Researcher: The target is a bacterial MIP18 family-like domain-containing protein: MSGKPYKMNSNNLKEKIMETLHKVIDPETGIDVVSMGLIKKLEVTDDEKVELIFSPSMPTCPLGFKLAFDIRNAISQVEGVRQIDMQVTDFIYADKLNQILSEVDRTL

The starting minibinder is: SLKDEFIRRAEKMKSATEKFSFLAMALMPARDAGDKEAIRNAGEAMEYIVEKYARNDLLMRLAAKVMKRKFQ

Here is the predicted structure of the unmutated complex.
């Protein structure tokens, strides 16, 4: 019994999330959002809550809303994710986009 | 019409989230300028695009409703 946690630990879930985020492609570059360095923070808590910070490549990125939604959708499809707390930074409409994401988190 | 022009431009985008992103980026400057006609037409275009391309996408449907309620 001792030394064998029954549930998947947060590091294993974090690795699955990173794997799926590598599939989210910025259509302007053809490069995934992880390789472009757009994921500034990714942590998974012991209660399977995902904490993520996304920053588009420039403050006026015309794809800021698209990429944020693609990232959230990709994470939501990972088995074991219970909650997503996503924040957007370094984007001209970060405040408005974060309000949308917060409302979605409360409803879903 | 202006709504039809927003739709025509959005239709050129490849994915539903790209179409949404285009319309969101059109709506925000219109709101800042107080351009009520552009706000209304961009918002209606967004509703049309979400219904046509994302009707089963709960995230995008809710996002469009929040944009209409809070940012127009």
């Amino acid at each position: 019994m001792s030394g064998k946690p029954y549930k998947m630990n947060s590091n294993n879930l974090k690795e699955k999330i990173m794997e799926t985020l590598h599939k989210v492609i910025d259509p302007e570059t053809g490069i995934d959002v992880v390789s472009m360095g757009l994921i500034k923070k990714l942590e998974v808590t012991d209660d399977e809550k995902v904490e993520l910070i996304f920053s588009p490549s420039m403050p006026t990125c015309p794809l800021g809303f698209k990429l944020a939604f693609d990232i959230r959708n990709a994470i939501s499809q990972v088995e074991g994710v219970r909650q997503i707390d996503m924040q957007v930074t370094d984007f001209i409409y970060a405040d408005k986009l974060n309000q949308i994401l917060s409302e979605v988190d409360r409803t879903l | 019409s202006l709504k039809d022009e927003f739709i025509r431009r959005a239709e050129k985008m490849k994915s539903a989230t790209e179409k949404f992103s285009f319309l969101a980026m059109a709506l925000m400057p219109a709101r800042d300028a107080g351009d009520k006609e552009a706000i209304r037409n961009a918002g209606e275009a967004m509703e049309y695009i979400v219904e046509k391309y994302a009707r089963n996408d709960l995230l995008m449907r809710l996002a469009a409703k929040v944009m209409k309620r809070k940012f127009q």

Modeller: All structures and binding effects here, however plausible, are computed rather than measured.

Researcher: How would you classify the predicted effect of binder mutation Thr17Tyr on affinity: enhancing, neutral or detrimental?

Modeller: Strongly detrimental. In the starting design, our reference, Thr17 on helix 2 hydrogen-bonds to target Lys66 and Asp70. Tyrosine puts its hydroxyl much farther out, and this variant has no reliable placement on the target.

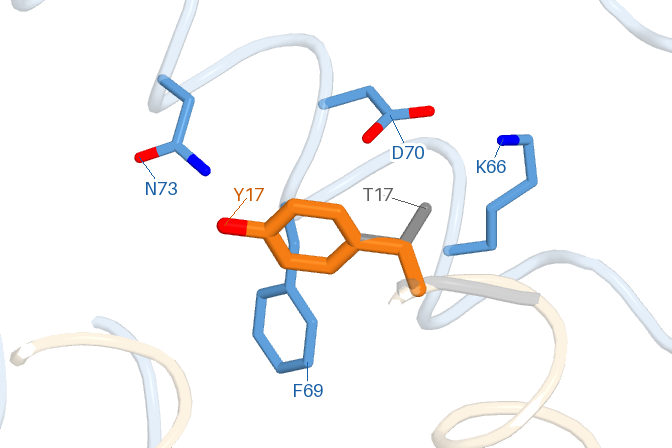
Thr17Tyr overlaid on the reference pose near Lys66, Phe69 and Asp70, with the old side chain gray, the new one orange and target residues blue. These views use one predicted model apiece and draw its polar contacts as dashes; the text follows the consensus of the predictions, so the two can differ.

Researcher: What does Ala63Glu do to predicted binding?

Modeller: Negative, markedly so. Ala63 on helix 4 rests against target Phe69. A carboxylate probably suits that nonpolar spot poorly, though the modelled complex is too uncertain to show it.

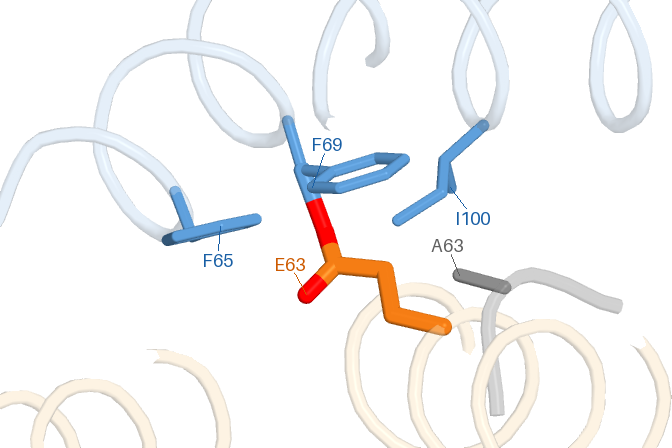
Ala63Glu beside target Phe65, Phe69 and Ile100.

Researcher: Is Thr17Ser + Glu18Asp expected to undermine what the reference does well?

Modeller: Yes, severely. Both original residues touch target Lys66. The replacements keep the hydroxyl and the charge but each loses a carbon, perhaps costing packing or reach. No dependable pose emerges, and the two effects can't be separated.

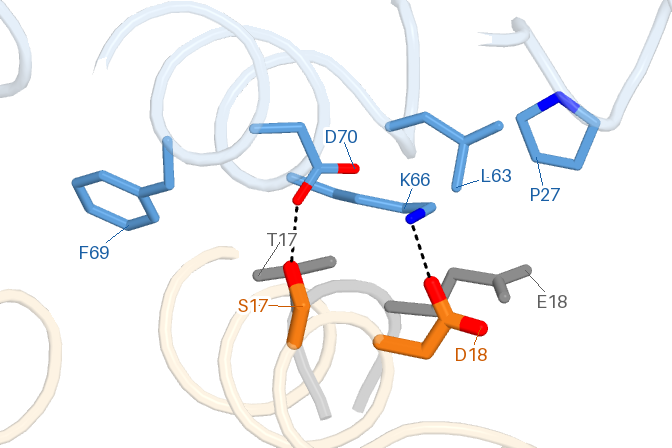
Thr17Ser + Glu18Asp near target Leu63, Lys66 and Asp70.

Researcher: Does Ala24Glu + Leu58Ala + Arg69Ala help or harm modelled affinity?

Modeller: It does great harm. In the reference, Ala24 meets target Phe65, Leu58 meets target Leu108, and Arg69 forms a salt bridge with target Glu103. Adding charge beside a ring, trimming a leucine and removing an ion pair could each contribute. The new arrangement is unresolved.

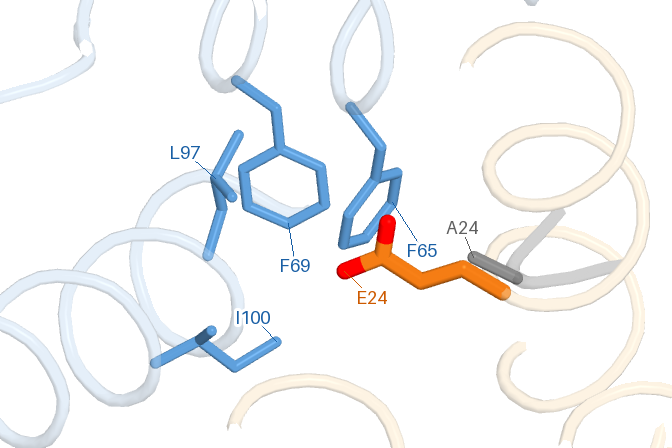
Ala24Glu overlaid on the reference pose near target Phe65, Phe69 and Ile100.

Researcher: What's the predicted effect of Leu59Ala + Val66Ile?

Modeller: Strongly negative. Leu59 on helix 4 lies against target Phe69, Arg72 and Val104, which alanine only grazes. Ile66 keeps valine's contact with target Glu103 but loses Ile100. Binder Ser15 and Thr17 also lose hydrogen bonds to target Lys66, suggesting the disturbance spreads across the interface.

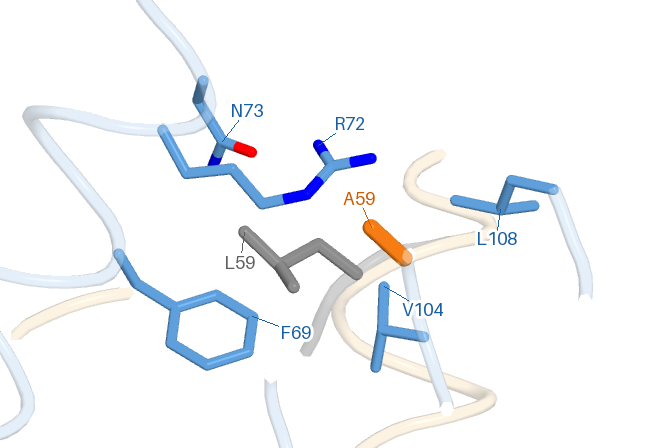
Leu59Ala beside target Phe69, Arg72 and Val104.

Researcher: Does Glu18Arg + Asp57Arg weaken the reference's predicted binding?

Modeller: Yes, by a wide margin. Glu18 leans on target Lys66, while Asp57, in a loop, just brushes target Asn73. Arginine might repel that lysine, but with two charge reversals and no trustworthy pose, the cause stays open.

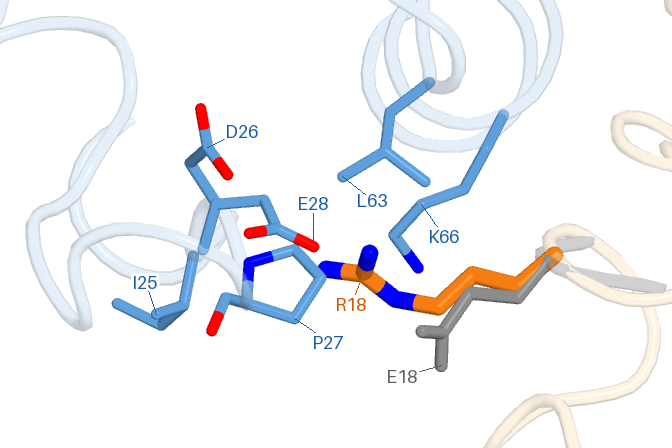
Glu18Arg overlaid on the reference pose near target Pro27, Glu28 and Lys66.

Researcher: How do the predictions classify Ala24Gly + Arg31Glu + Met67Glu?

Modeller: Highly detrimental. Glu31 could relieve the repulsion between Arg31 and target Lys96. However, glycine removes the methyl touching target Phe65 and tends to loosen helices, while Glu67 brings charge where methionine meets target Ile100. Where this binder would sit is unclear.

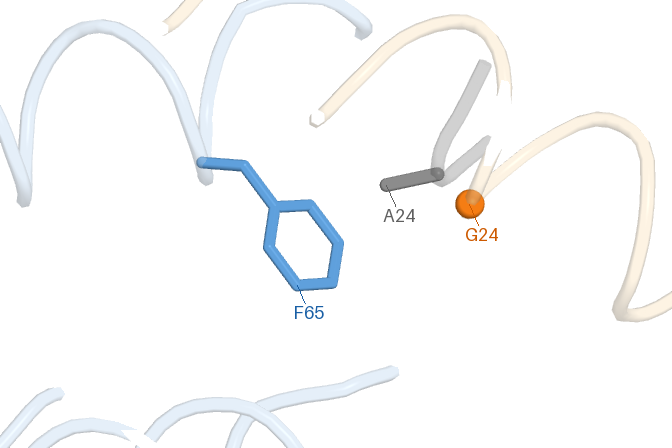
Ala24Gly overlaid on the reference pose beside target Phe65.

Researcher: And the effect of Met28Gln on computed binding, briefly?

Modeller: Positive, so this becomes the reference. Gln28 on helix 2 keeps methionine's contacts with target Tyr93 and Lys96 but gives up Phe65, which binder Met67 now reaches. Binder Ala63 and Val66 gain contacts, Phe71 loses some, and Arg31 no longer crowds target Lys96. The benefit may come from this resettling.

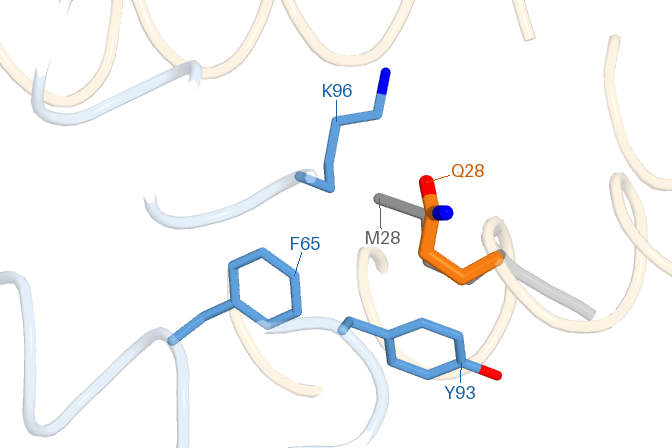
Met28Gln beside target Phe65, Tyr93 and Lys96.

Researcher: Would Leu58Ala + Leu62Ser undercut that reference in the predictions?

Modeller: Yes, it is worse. Leu58 is only marginally in contact here, but Leu62 covers target Val104 and Thr107, whereas small, polar serine hardly reaches the surface. Binder Arg31 also returns close to target Lys96. Lost nonpolar coverage is a plausible cause.

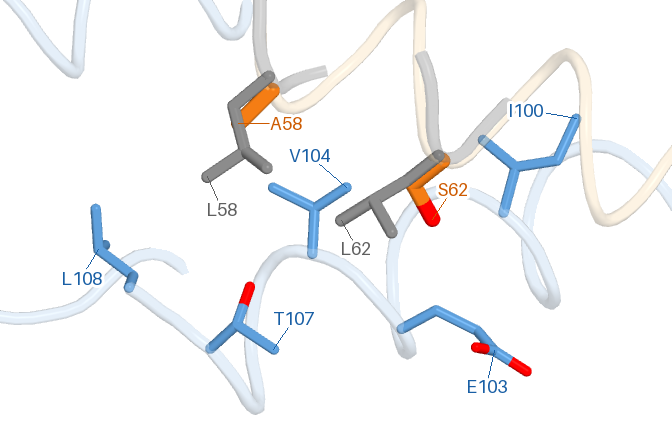
Leu58Ala + Leu62Ser near target Val104, Thr107 and Leu108.

Researcher: Is Phe20Leu + Met25Tyr predicted to be enhancing, neutral or detrimental?

Modeller: Very detrimental. Phe20 meets target Phe65 and Phe69, and flexible Met25 fits among target Pro62, Phe65, Phe91 and Tyr93. Removing one ring and inserting another may spoil this aromatic cluster, but no credible complex is available to check.

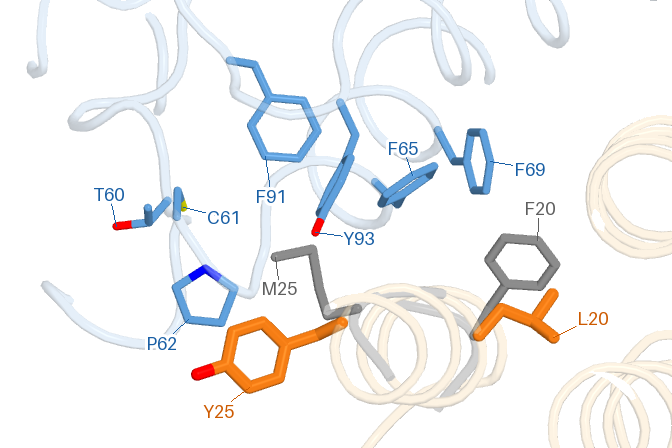
Phe20Leu + Met25Tyr overlaid on the reference pose near target Pro62, Phe65, Phe69 and Tyr93.

Researcher: Which way does Leu27Phe move predicted binding?

Modeller: Sharply down. Neither side chain at this helix 2 position consistently touches the target, yet binder Ala63 loses target Ile100 and binder Val66 loses target Gln99. The ring may alter how the binder's helices fit together, an effect the contacts alone can't explain.

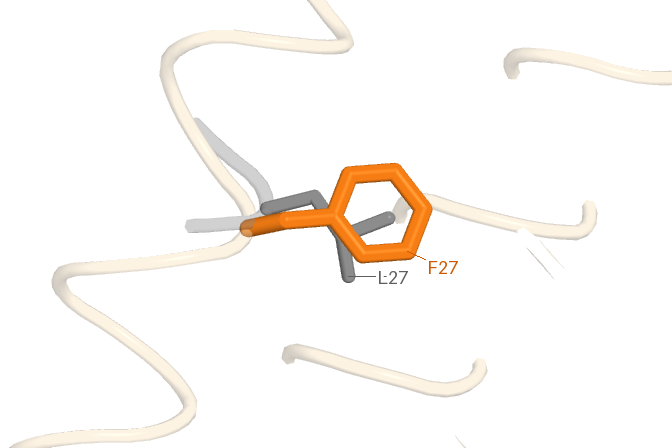
Leu27Phe, with no target residue close enough to be drawn.

Researcher: With Gln28 in place, does Thr17Tyr undermine modelled binding?

Modeller: Yes, badly. It again removes the threonine that hydrogen-bonds to target Lys66 and Asp70, and again the binder finds no convincing position.

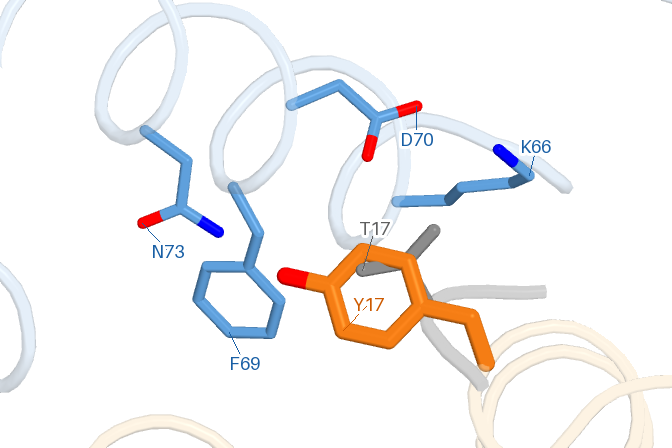
Thr17Tyr near target Lys66, Phe69, Asp70 and Asn73.

Researcher: Where does Glu18Pro + Asp57Asn fall for predicted affinity?

Modeller: Far below the reference. Glu18 touches target Pro27 and Lys66, while Asp57 merely skims target Asn73. Both mutations remove a negative charge, and proline also constrains the backbone early in helix 2. With the docking uncertain, neither can be singled out.

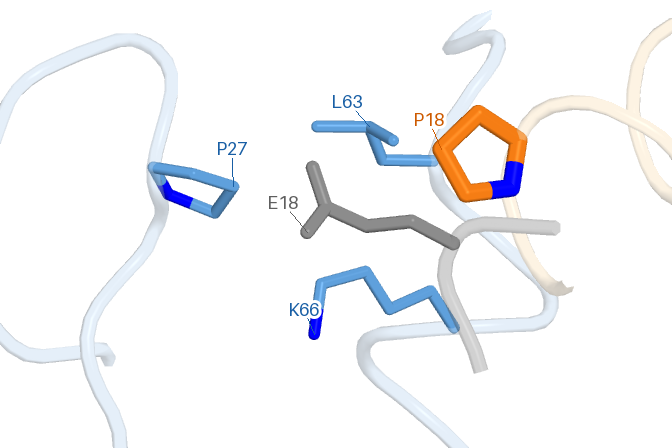
Glu18Pro near target Pro27, Leu63 and Lys66.

Researcher: What's the expected effect of Thr17Tyr + Ala64Leu on binding?

Modeller: Positive, and both carry forward. Tyr17 gives up threonine's hydrogen bonds and lies against target Lys66, Phe69 and Asp70. Binder Met60 gains target Phe69 as Ala63 loses it, and binder Lys65 forms a salt bridge with target Glu103.

Researcher: What does the leucine contribute?

Modeller: Like alanine, Leu64 on helix 4 has no lasting target contact. Since Thr17Tyr alone fares so poorly on the same reference, leucine may adjust the binder's internal packing to accommodate the ring. There is no design with Ala64Leu alone.

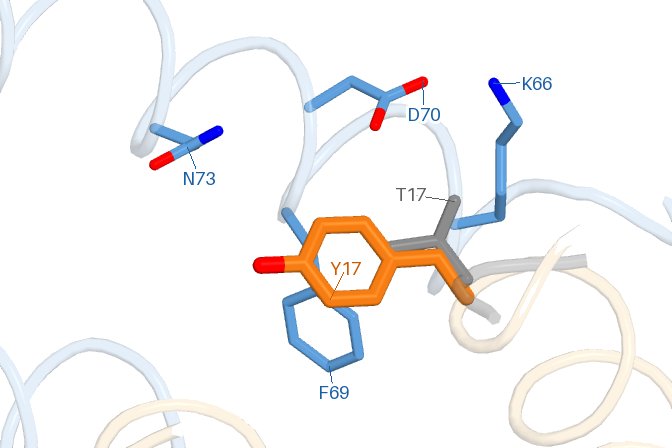
Thr17Tyr beside target Lys66, Phe69 and Asp70.

Researcher: Does Gln28Phe erode this reference's predicted binding?

Modeller: Yes, greatly. Phenylalanine keeps target Tyr93 and Lys96 and adds Phe65, which looks chemically reasonable. Binder Leu62 loses target Glu103 and binder Met67 loses target Lys96, but these changes don't readily explain so large a drop.

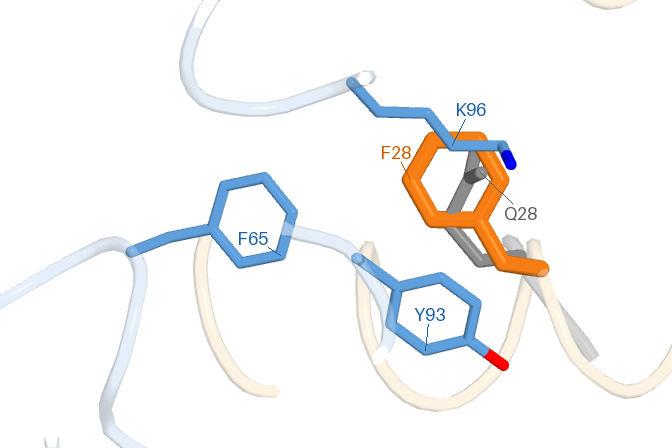
Gln28Phe beside target Phe65, Tyr93 and Lys96.

Researcher: How would you classify Gln28Phe + Arg31Leu + Ala42Ile for computed affinity?

Modeller: Enhancing, and all three enter the reference. Phe28 touches the same three target residues. Arg31 is again near target Lys96 in the outgoing reference, and leucine removes that repulsion without making steady contact itself. Position 42, on helix 3, stays off the interface. Binder Phe71 gains target Lys96 and Gln99, although the Lys65 salt bridge goes. Charge relief or internal packing may make the ring workable, but Leu31 and Ile42 can't be credited separately.

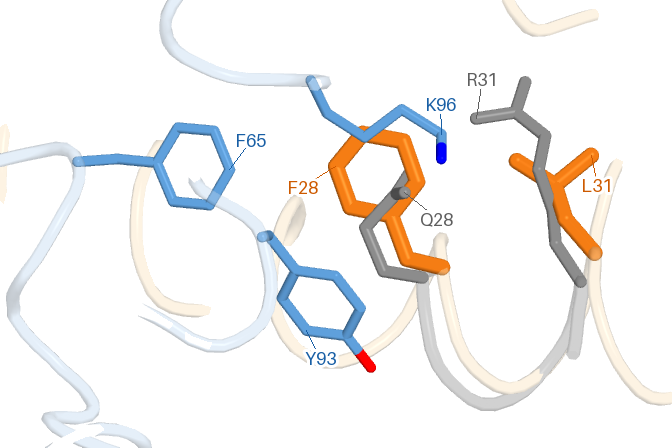
Gln28Phe + Arg31Leu near target Phe65, Tyr93 and Lys96.

Researcher: What does Glu18Lys do to predicted binding?

Modeller: It lowers it substantially. Lys18 forms a salt bridge with target Glu28 but abandons glutamate's contact with target Lys66, and binder Tyr17 loses target Asp70. Every design replacing Glu18 fares poorly, suggesting that both its length and charge suit this site, though only this one changes it alone.

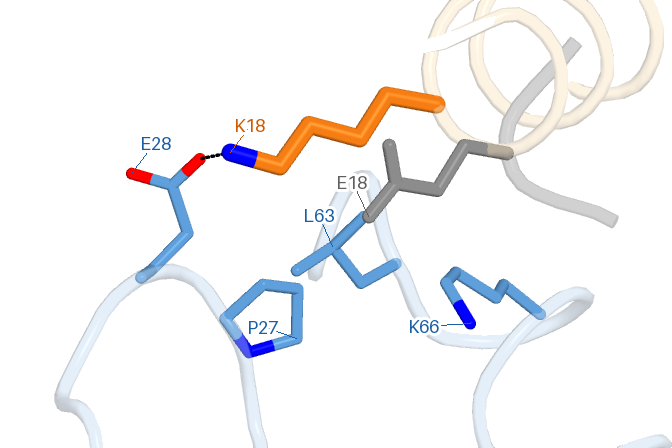
Glu18Lys near target Pro27, Glu28 and Lys66.

Researcher: Is Pro29Glu expected to undermine the reference?

Modeller: Yes, heavily. Pro29 scarcely meets target Tyr93, whereas glutamate hydrogen-bonds to it. Binder contacts grow around target Pro62 and Leu63, but Tyr17, Leu59 and Met60 lose target Asp70, Arg72 and Phe69 respectively. Proline may shape helix 2 in a way that preserves those contacts.

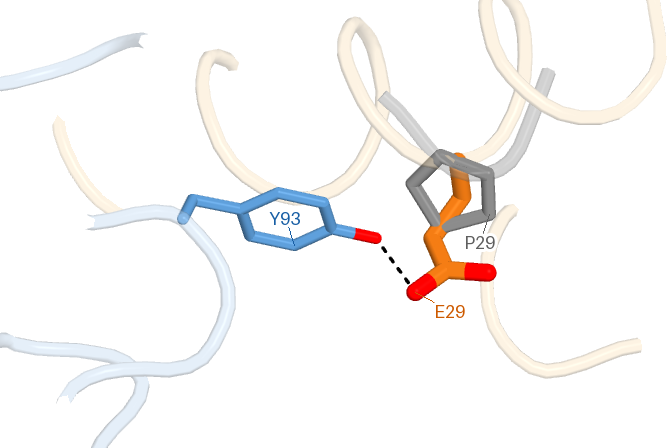
Pro29Glu beside target Tyr93.

Researcher: Which design is best overall?

Modeller: The one carrying Thr17Tyr + Met28Phe + Arg31Leu + Ala42Ile + Ala64Leu. It is predicted to bind far better than the start, with a confidently modelled interface: SLKDEFIRRAEKMKSAYEKFSFLAMALFPALDAGDKEAIRNIGEAMEYIVEKYARNDLLMRLALKVMKRKFQ

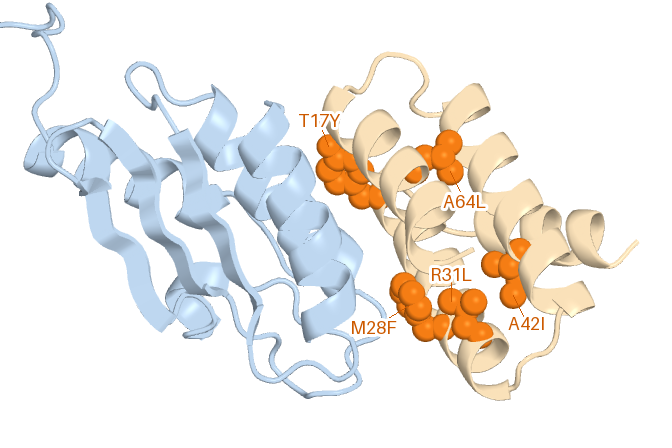
The final complex, with the target pale blue, the binder pale orange and side chains that differ from the start as orange spheres.

Researcher: What does this target want from a binder?

Modeller: The predictions favor nonpolar coverage of target Phe65, Phe69 and Tyr93 by binder Phe20, small Ala24, flexible Met25 and Phe28, joined by Leu59 and Met60. Binder Leu58, Leu62, Val66 and Met67 extend that coverage along the target from Ile100 to Leu108.

For polar partners, they favor binder Glu18 beside target Lys66, Ser21 hydrogen-bonding to the target backbone, Arg69 pairing with target Glu103, and possibly an uncharged residue near target Lys96. Rings at binder positions 17 and 28 are favored only with accompanying mutations: Leu64 for Tyr17, and the Leu31 and Ile42 pair for Phe28.

They disfavor charge against the nonpolar patch, trimming the contacting leucines, enlarging Leu27 to phenylalanine, and gaining one salt bridge or hydrogen bond at the expense of existing packing.